Mutating a minibinder against a TonB-dependent receptor plug domain-containing protein

The target was a bacterial TonB-dependent receptor plug domain-containing protein.

Target sequence: MARRFRSPGVFQAATIGLACVMLLSSPHAAVTQRRTGAIAGRLVDHESHSPIRGAHIALLGTLRGVASDSEGRFARDSLSAGNYVLQVRAIGYVGASWVVQLAEGEVHTDVFELERLPVLLDPVAVERRPSFAEERRRDFERRRAAGRGYFLTEEQIARAGPRTLGDLFRSVPGVRMQCRGSTAGCRLRMARAPRECSPDFVVDGFPATYSTSLDMPTIGIIGIEVYRTLSETPLDFLRIGNQCGTIVIWTRSGPG

Starting binder sequence: MKFYIKDGTKLVEIIQKGDRLIVNAIYRKPGSDKKTTDILYISLKSGYSKEQIQNIIELWLELL

Backbone model:
């Protein structure tokens, strides 16, 4: 997360041309003028290919934008060479952005397709919706209440005080740890699974089987779901789990 | 692939279709109970490194 697309002055990348804009009444003798580029194109509906008028087109990190005309056309000129994120918003459409790389003096022209927003049939009864963290917690508790699999809550993990992910699993019924020397050689197996059959890991909804190490610290883990068999595994995880079991890990860095 | 960003405000899905990378962000703006969806498109033909792509996505997510 500490890395930016550009140097720490990325927000000032939108001001790359501002150094040129700050040139007031400068003498122009012997000054070589830079060629400027542009981003232009047409906005169309992805399905119908009809032009989209009145869309707002702006560069990421800038306030100024242009509107698309009746044929869906727009242009942003006076651009230095560099990388830009073109942001497009139109009523009735999913907001979309494109990364555009401009060479010096280049006019980038393209056809940009927008996807329609889904039709909603319940606008009047809209209540305050829970955050993603609240939805995740609700889903975790719903799955836990269904009684399939083995669950560790944040309180249970904190009470047990495991140092590593491997320590945590030592107390889980139906899970075995097979080690070869150092902790780097440890693997999990569901007790009823075939030998050499390792479970999949899902961390915060993302498949993480090959990036999860049992010597990882447990700080920040707020919930664990262990599905030892395919029949225990809910549909939420069925496509990304394997027949050797699925371990789902929720961390504090997830939605909050 | 799907993941939540570290502060928990957005669900991100990244899909590759041919030589185009499609990044879907689903989130709620502060004070709103409606889900907002935004899409970022990146052409893989442009030769961006993996690090450049990650930085672009991170910046875009911060500024949504």
């Amino acid at each position: 997360m500490a890395r930016r697309f550009r140097s720490p002055g990325v927000f000032q990348a939108a001001t790359i041309g501002l150094a040129c804009v700050m040139l007031l009444s400068s003498p122009h003798a012997a000054v070589t003028q830079r060629r400027t580029g542009a981003i232009a194109g047409r906005l169309v509906d992805h399905e119908s290919h009809s032009p989209i008028r009145g869309a707002h087109i702006a560069l990421l990190g800038t306030l100024r934008g242009v509107a698309s005309d009746s044929e869906g056309r727009f242009a942003r000129d006076s651009l230095s060479a560099g990388n830009y994120v073109l942001q497009v918003r139109a009523i009735g459409y999913v907001g979309a952005s494109w990364v555009v790389q401009l060479a010096e003096g280049e006019v980038h022209t393209d056809v940009f397709e927008l996807e329609r927003l889904p039709v909603l049939l319940d606008p009047v009864a809209v209540e305050r919706r829970p955050s993603f963290a609240e939805e995740r917690r609700r889903d975790f508790e719903r799955r836990r209440a269904a009684g399939r699999g083995y669950f560790l809550t944040e309180e249970q993990i904190a009470r047990a005080g495991p140092r590593t992910l491997g320590d945590l699993f030592r107390s889980v019924p139906g899970v075995r740890m097979q080690c070869r020397g150092s902790t780097a050689g440890c693997r999990l197996r569901m007790a009823r699974a075939p030998r050499e059959c390792s479970p999949d890991f899902v961390v915060d909804g993302f498949p993480a089987t090959y990036s999860t190490s049992l010597d990882m610290p447990t700080i920040g883990i707020i919930g664990i779901e262990v599905y030892r068999t395919l029949s225990e595994t809910p549909l939420d995880f069925l496509r990304i789990g394997n027949q050797c079991g699925t371990i789902v890990i929720w961390t504090r860095s997830g939605p909050g | 692939m799907k993941f939540y960003i570290k502060d928990g405000t957005k669900l991100v899905e990244i899909i590759q279709k041919g030589d185009r990378l499609i990044v879907n962000a689903i989130y709620r703006k502060p004070g709103s109970d409606k889900k907002t969806t935004d899409i970022l498109y990146i052409s893989l033909k442009s030769g961006y490194s993996k690090e450049q792509i990650q930085n672009i996505i991170e910046l875009w997510l911060e500024l949504l």

All structures and binding effects described here came from computation, not measurement.

The first candidate changed E to A at position 58, a site in the binder's helix with no steady target contact. Predicted affinity was about the same, so the starting design remained the incumbent, the best so far and the base for the next mutation. The alanine made no steady contact either, suggesting that the glutamate had contributed little.

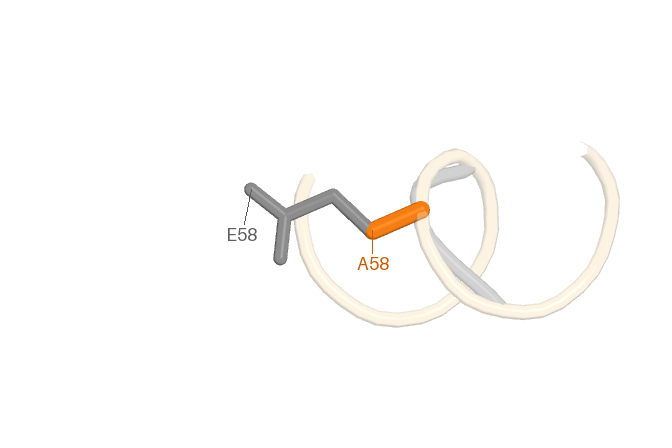
E to A at position 58, with the old side chain gray and the new one orange; target residues, blue in close-ups, are too distant to appear. Each close-up shows one of several predicted models, with close polar atoms joined by dashes; some don't hold up in repeat predictions, and the text doesn't count them.

The next candidate combined I to M at position 56 with E to I at position 58. In the helix, I56 had rested against the target's F5 and V99, while E58 had no partner. The pair was predicted to diminish binding and was dropped. The binder sat differently, with M56 holding only target V99 and I58 unengaged. Flexible methionine may have fitted less well than branched isoleucine, though neither mutation was tested alone.

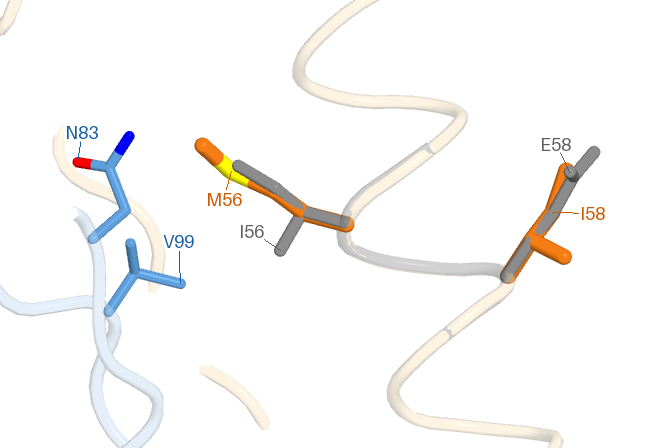
I to M at position 56 and E to I at position 58, with target N83 and V99.

In the second strand, L to E at position 11 replaced a leucine that grazed the target's F132. Predicted affinity hardly moved, and the incumbent stayed. The glutamate found no steady partner, and the binder shifted, losing the salt bridge from its K35 to target E135. Neither lost contact seemed essential.

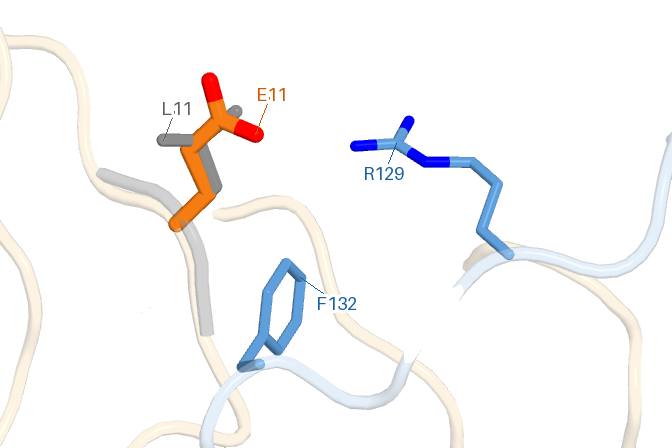
L to E at position 11, with target R129 and F132.

Y to G at position 41 altered the fourth strand, where the tyrosine lay against target W98 and formed backbone hydrogen bonds with target S97 and V99. Predicted affinity was far lower, and the mutation was discarded. The binder could no longer be placed reliably on the target. Glycine has no side chain to cover W98 and makes a backbone more flexible, which probably undermined the pairing of binder and target strands.

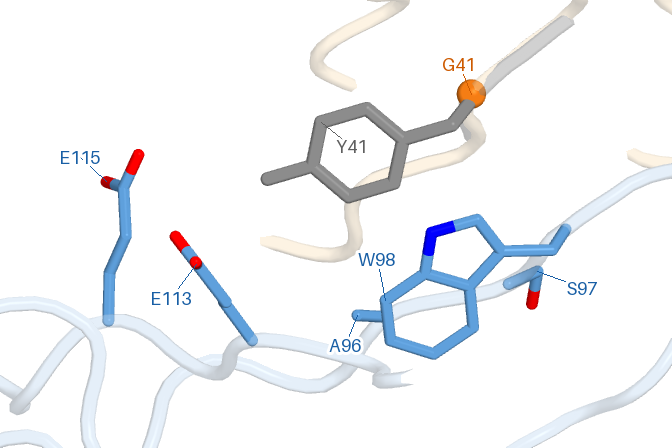
Y to G at position 41, overlaid on the earlier pose, with target A96, S97, W98, E113 and E115.

M to Y at position 1 changed the start of the first strand, which had no lasting contact with the target. Predicted binding was essentially unchanged, so methionine stayed. The binder shifted, but the tyrosine remained unengaged, apparently with no surface nearby for its ring to cover.

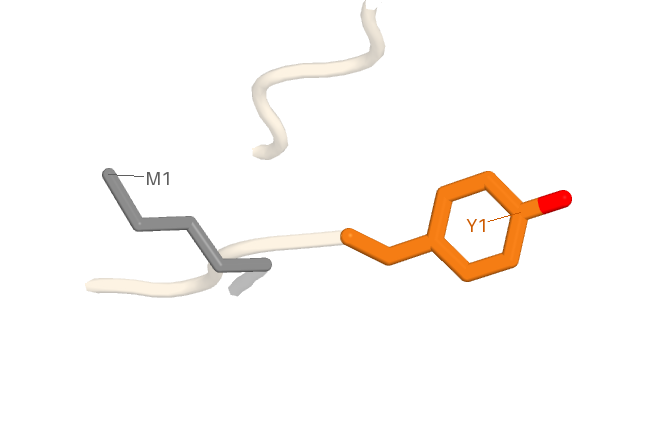
M to Y at position 1, with no target residue near enough to show.

Another candidate paired L to H at position 40 with N to F at position 55. L40, in the fourth strand, had leaned on target S97, while N55 in the helix had no steady contact. Together they were predicted to diminish binding sharply and were rejected. No dependable arrangement of the complex emerged. A more polar histidine may have disturbed the packing beside the paired strands, but the phenylalanine could also have been responsible.

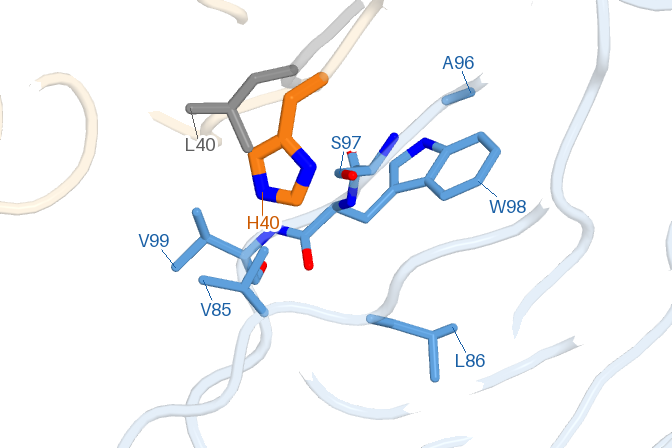
L to H at position 40, overlaid on the earlier pose, with target residues including V85, S97 and V99.

S to Y at position 46 replaced a loop serine that only just reached the target's Q101. Predicted affinity was higher, and this candidate became the incumbent. The tyrosine settled against Q101. Its longer side chain probably spanned a gap that serine could not fill, offering a broad surface to the glutamine.

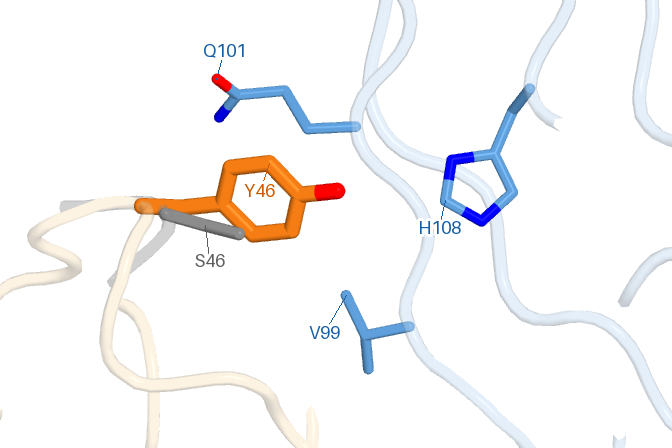
S to Y at position 46, with target V99, Q101 and H108.

With Y46 in place, the next candidate carried two loop mutations, T to W at position 9 and K to L at position 34. T9 had brushed target F132, and K34 target P123. The combination was predicted to diminish binding and was not kept. The binder adopted a different pose, with W9 making no steady contact and L34 only skimming target F132, E135 and P255. The added hydrophobic groups seemingly found nowhere to bury themselves, although their separate effects were unknown.

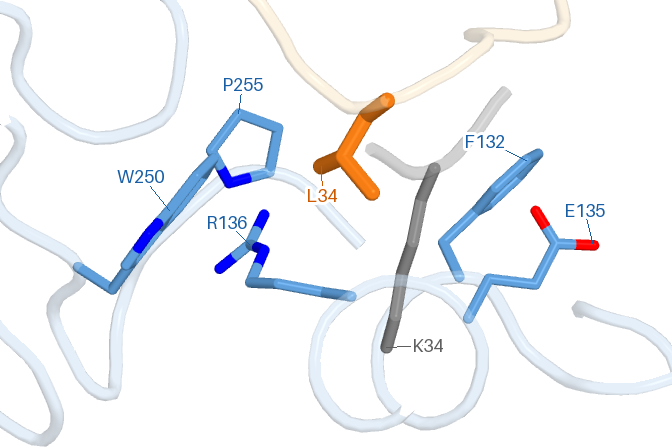
K to L at position 34, with target F132, E135, R136, W250 and P255.

D to E at position 33 lengthened an acidic loop residue that lightly touched target R129. This left predicted affinity about level and the incumbent in place. The binder shifted and E33 had no steady partner, so the extra reach produced no salt bridge. The original contact was probably marginal.

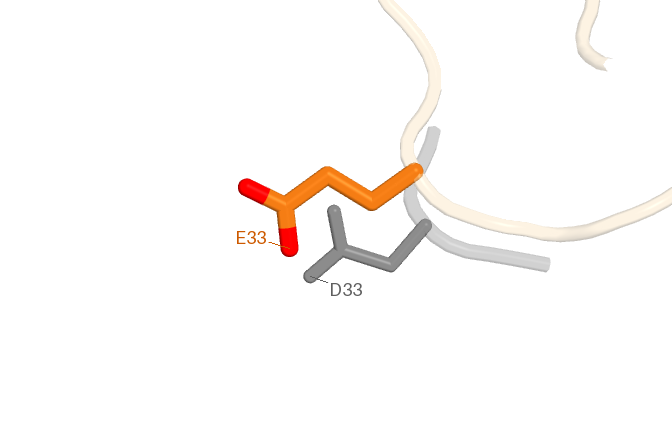
D to E at position 33, with no target residue in drawing range.

In the helix, W to A at position 60 removed a tryptophan that hydrogen-bonded to target S97. Predicted affinity was much lower, and the tryptophan was retained. The alanine variant had no well-defined position on the target. A methyl group offers neither the indole's hydrogen bond donor nor its bulk, and either loss could have loosened the helix's hold.

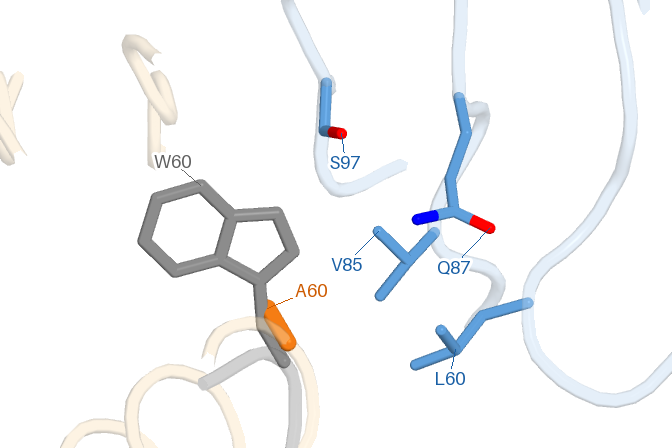
W to A at binder position 60, overlaid on the earlier pose, with target L60, V85, Q87 and S97.

I to V at position 53 trimmed a helix residue with no steady target contact. The effect on predicted binding was negligible, and the incumbent stood. Valine was likewise unengaged, though binder W60 gained a contact with target L60. The binder apparently tolerated a small loss of bulk here.

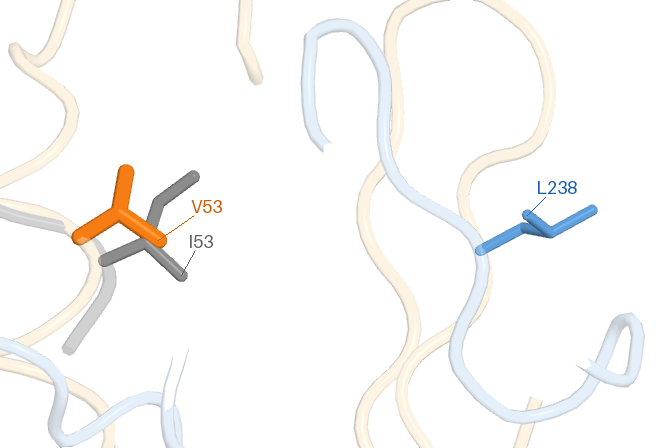
I to V at position 53, with target L238.

Back in the fourth strand, T to Q at position 37 replaced a threonine lying against target V94. The mutation was predicted to boost binding and joined Y46 in a new incumbent. Glutamine kept the V94 contact while the binder shifted. Binder K2 took over from K35 as the salt bridge partner of target E135, and binder Y4 moved from target R136 to F206. The benefit may have come from this reseating, since the local contact alone did not explain it.

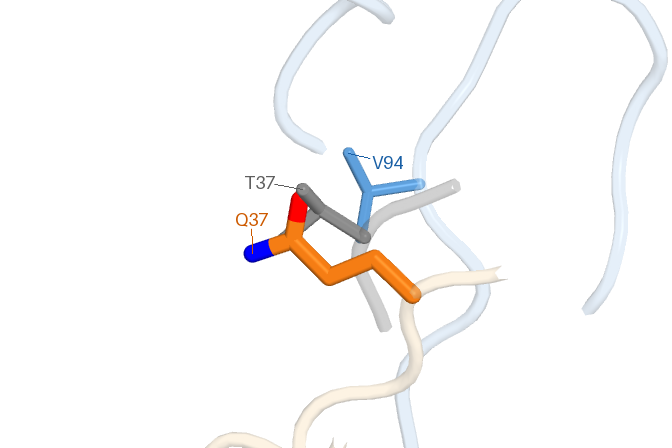
T to Q at position 37, with target V94.

K to Y at position 6 was then combined with Y to L at position 41. K6, in a loop, had no steady partner, whereas Y41 covered target W98 and paired with the backbone of S97 and V99. Predicted affinity came out far lower, and both were discarded. Y6 was unengaged, and L41 kept the backbone bonds and the W98 contact. Elsewhere, binder K2, Y4 and D38 lost contacts with target E135, F206 and G95, respectively. Together with the glycine result, this suggested a preference for an aromatic ring beside W98, although position 6 may have shared the blame.

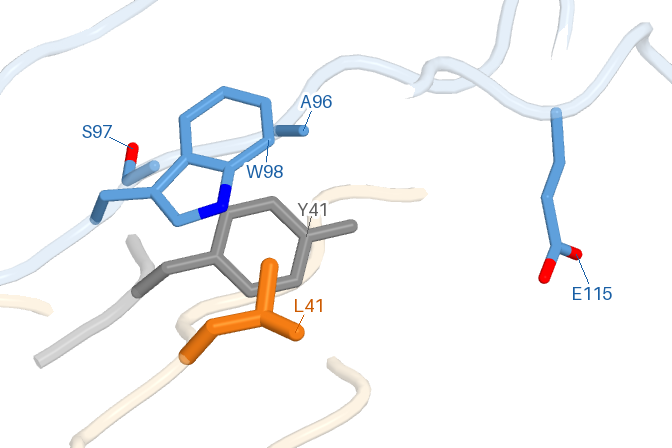
Y to L at position 41, with target A96, S97, W98 and E115.

In the first strand, F to R at position 3 came with Y to V at position 4. F3 had grazed target G205, and Y4 had rested on target F206 and P255. Predicted affinity was similar, so the incumbent was kept. After a shift in pose, R3 made a glancing contact with target D236 and V4 had no steady one. The two rings therefore seemed dispensable in this setting.

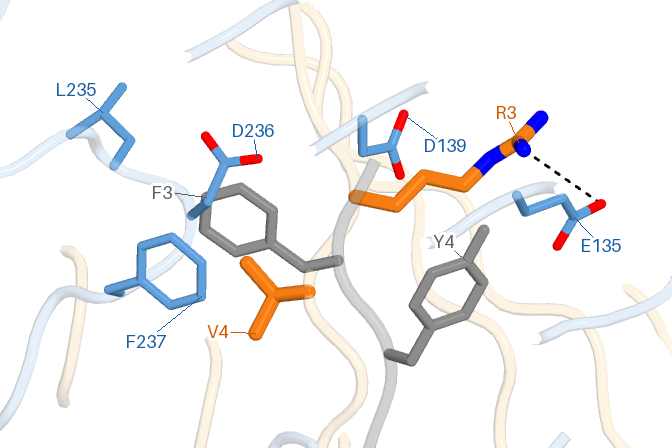
F to R at position 3 and Y to V at position 4, with target E135, D139, L235, D236 and F237.

I to S at position 39 changed a fourth-strand residue that sat against target V94 and made backbone hydrogen bonds with target G95 and S97. It was predicted to diminish binding greatly and was rejected. Serine preserved the backbone bonds, and binder Q37 even added one to target G95, but the V94 contact disappeared, as did binder K2's salt bridge. Strand pairing apparently could not make up for losing a hydrophobic side chain against the valine.

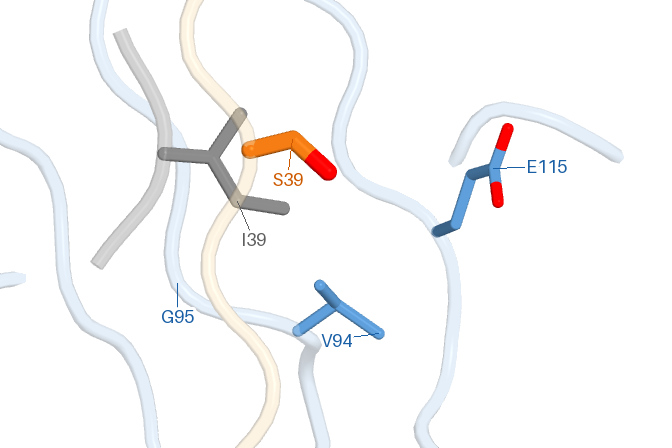
I to S at position 39, with target V94, G95 and E115.

Y to Q at position 46 and Y to F at position 48 altered the same loop. Y46 had lain against target Q101, while Y48 contacted target N83 and V99 and hydrogen-bonded to N83. Predicted binding held roughly steady, and the incumbent kept both tyrosines. Q46 lightly touched target V99, V100 and Q101, and F48 kept the ring contacts without the hydrogen bond. The hydroxyl at 48 thus seemed optional, and glutamine, also longer than serine, may have had enough reach at 46, though the two effects could have offset each other.

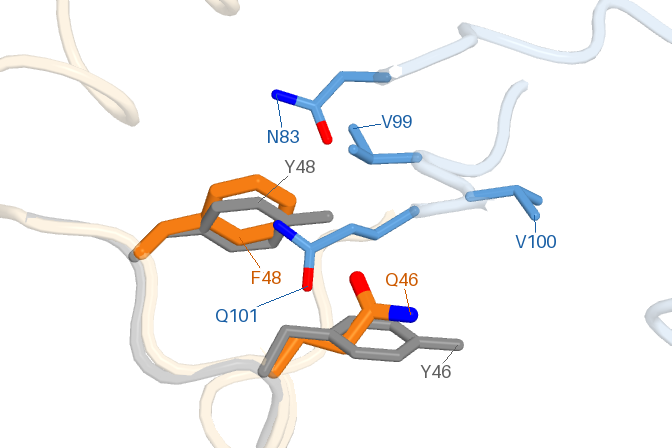
Y to Q at position 46 and Y to F at position 48, with target N83, V99, V100 and Q101.

I to S at position 5 was paired with L to S at position 63. I5, in a loop, had brushed target F206, and L63 in the helix had leaned on target L60. Predicted affinity was higher, making this candidate the incumbent. S63 hydrogen-bonded to target Q87, and S5 just reached target D204. As the binder shifted, its W60 settled against target S97, although K2 lost its salt bridge and K35 approached the similarly charged target R129. A small polar residue at 63 may have helped seat the helix, but neither serine could be credited alone.

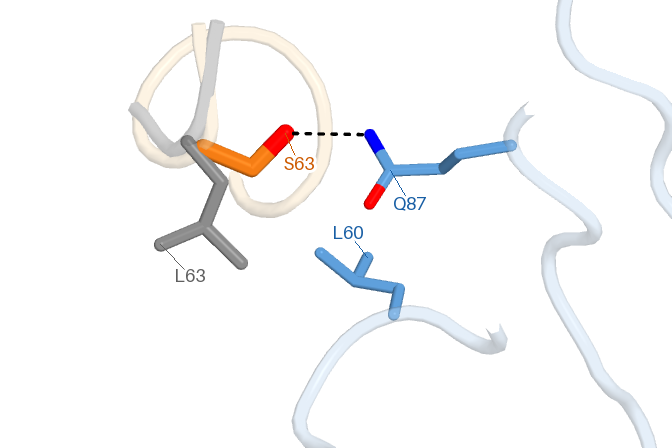
L to S at position 63, with target L60 and Q87.

That candidate was the best overall, with a confidently modelled interface and far higher predicted affinity than the start. It carried I to S at position 5, T to Q at position 37, S to Y at position 46 and L to S at position 63.

Final binder sequence: MKFYSKDGTKLVEIIQKGDRLIVNAIYRKPGSDKKTQDILYISLKYGYSKEQIQNIIELWLESL

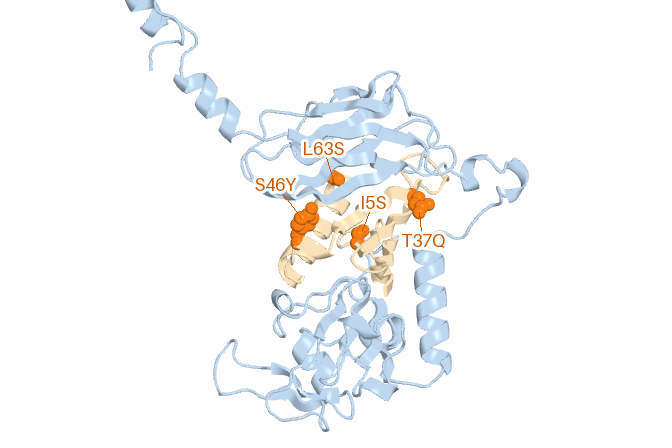
The whole final complex, with the target pale blue, the binder pale orange and side chains that differ from the start as orange spheres.

Above all, the predictions favored a binder strand, positions 37 to 42, paired with the target's backbone from G95 to V99 and supported by well-fitted side chains. That meant glutamine at 37 and hydrophobic isoleucine at 39 against target V94, probably leucine at 40 against S97, and probably an aromatic ring at 41 against W98. Binder D38 added a salt bridge to target R89 and I42 covered target V99, though neither was varied.

Around that strand, the predictions favored tryptophan at 60 for target S97, a side chain longer than serine at 46 for target Q101 and, tentatively, isoleucine at 56 for target V99. Either tyrosine or phenylalanine appeared to serve at 48. Serines at 5 and 63 were favored as a pair, with the latter bonding to target Q87. Binder F3 and Y4 ended up against target F206 and the patch around D204, W250 and P255, but had been replaceable earlier.

The predictions argued most strongly against stripping the side chains at 39, 41 or 60, and candidates with histidine at 40 or leucine at 41 also fared very poorly. Adding hydrophobic bulk where it found no steady partner brought no predicted gain in binding.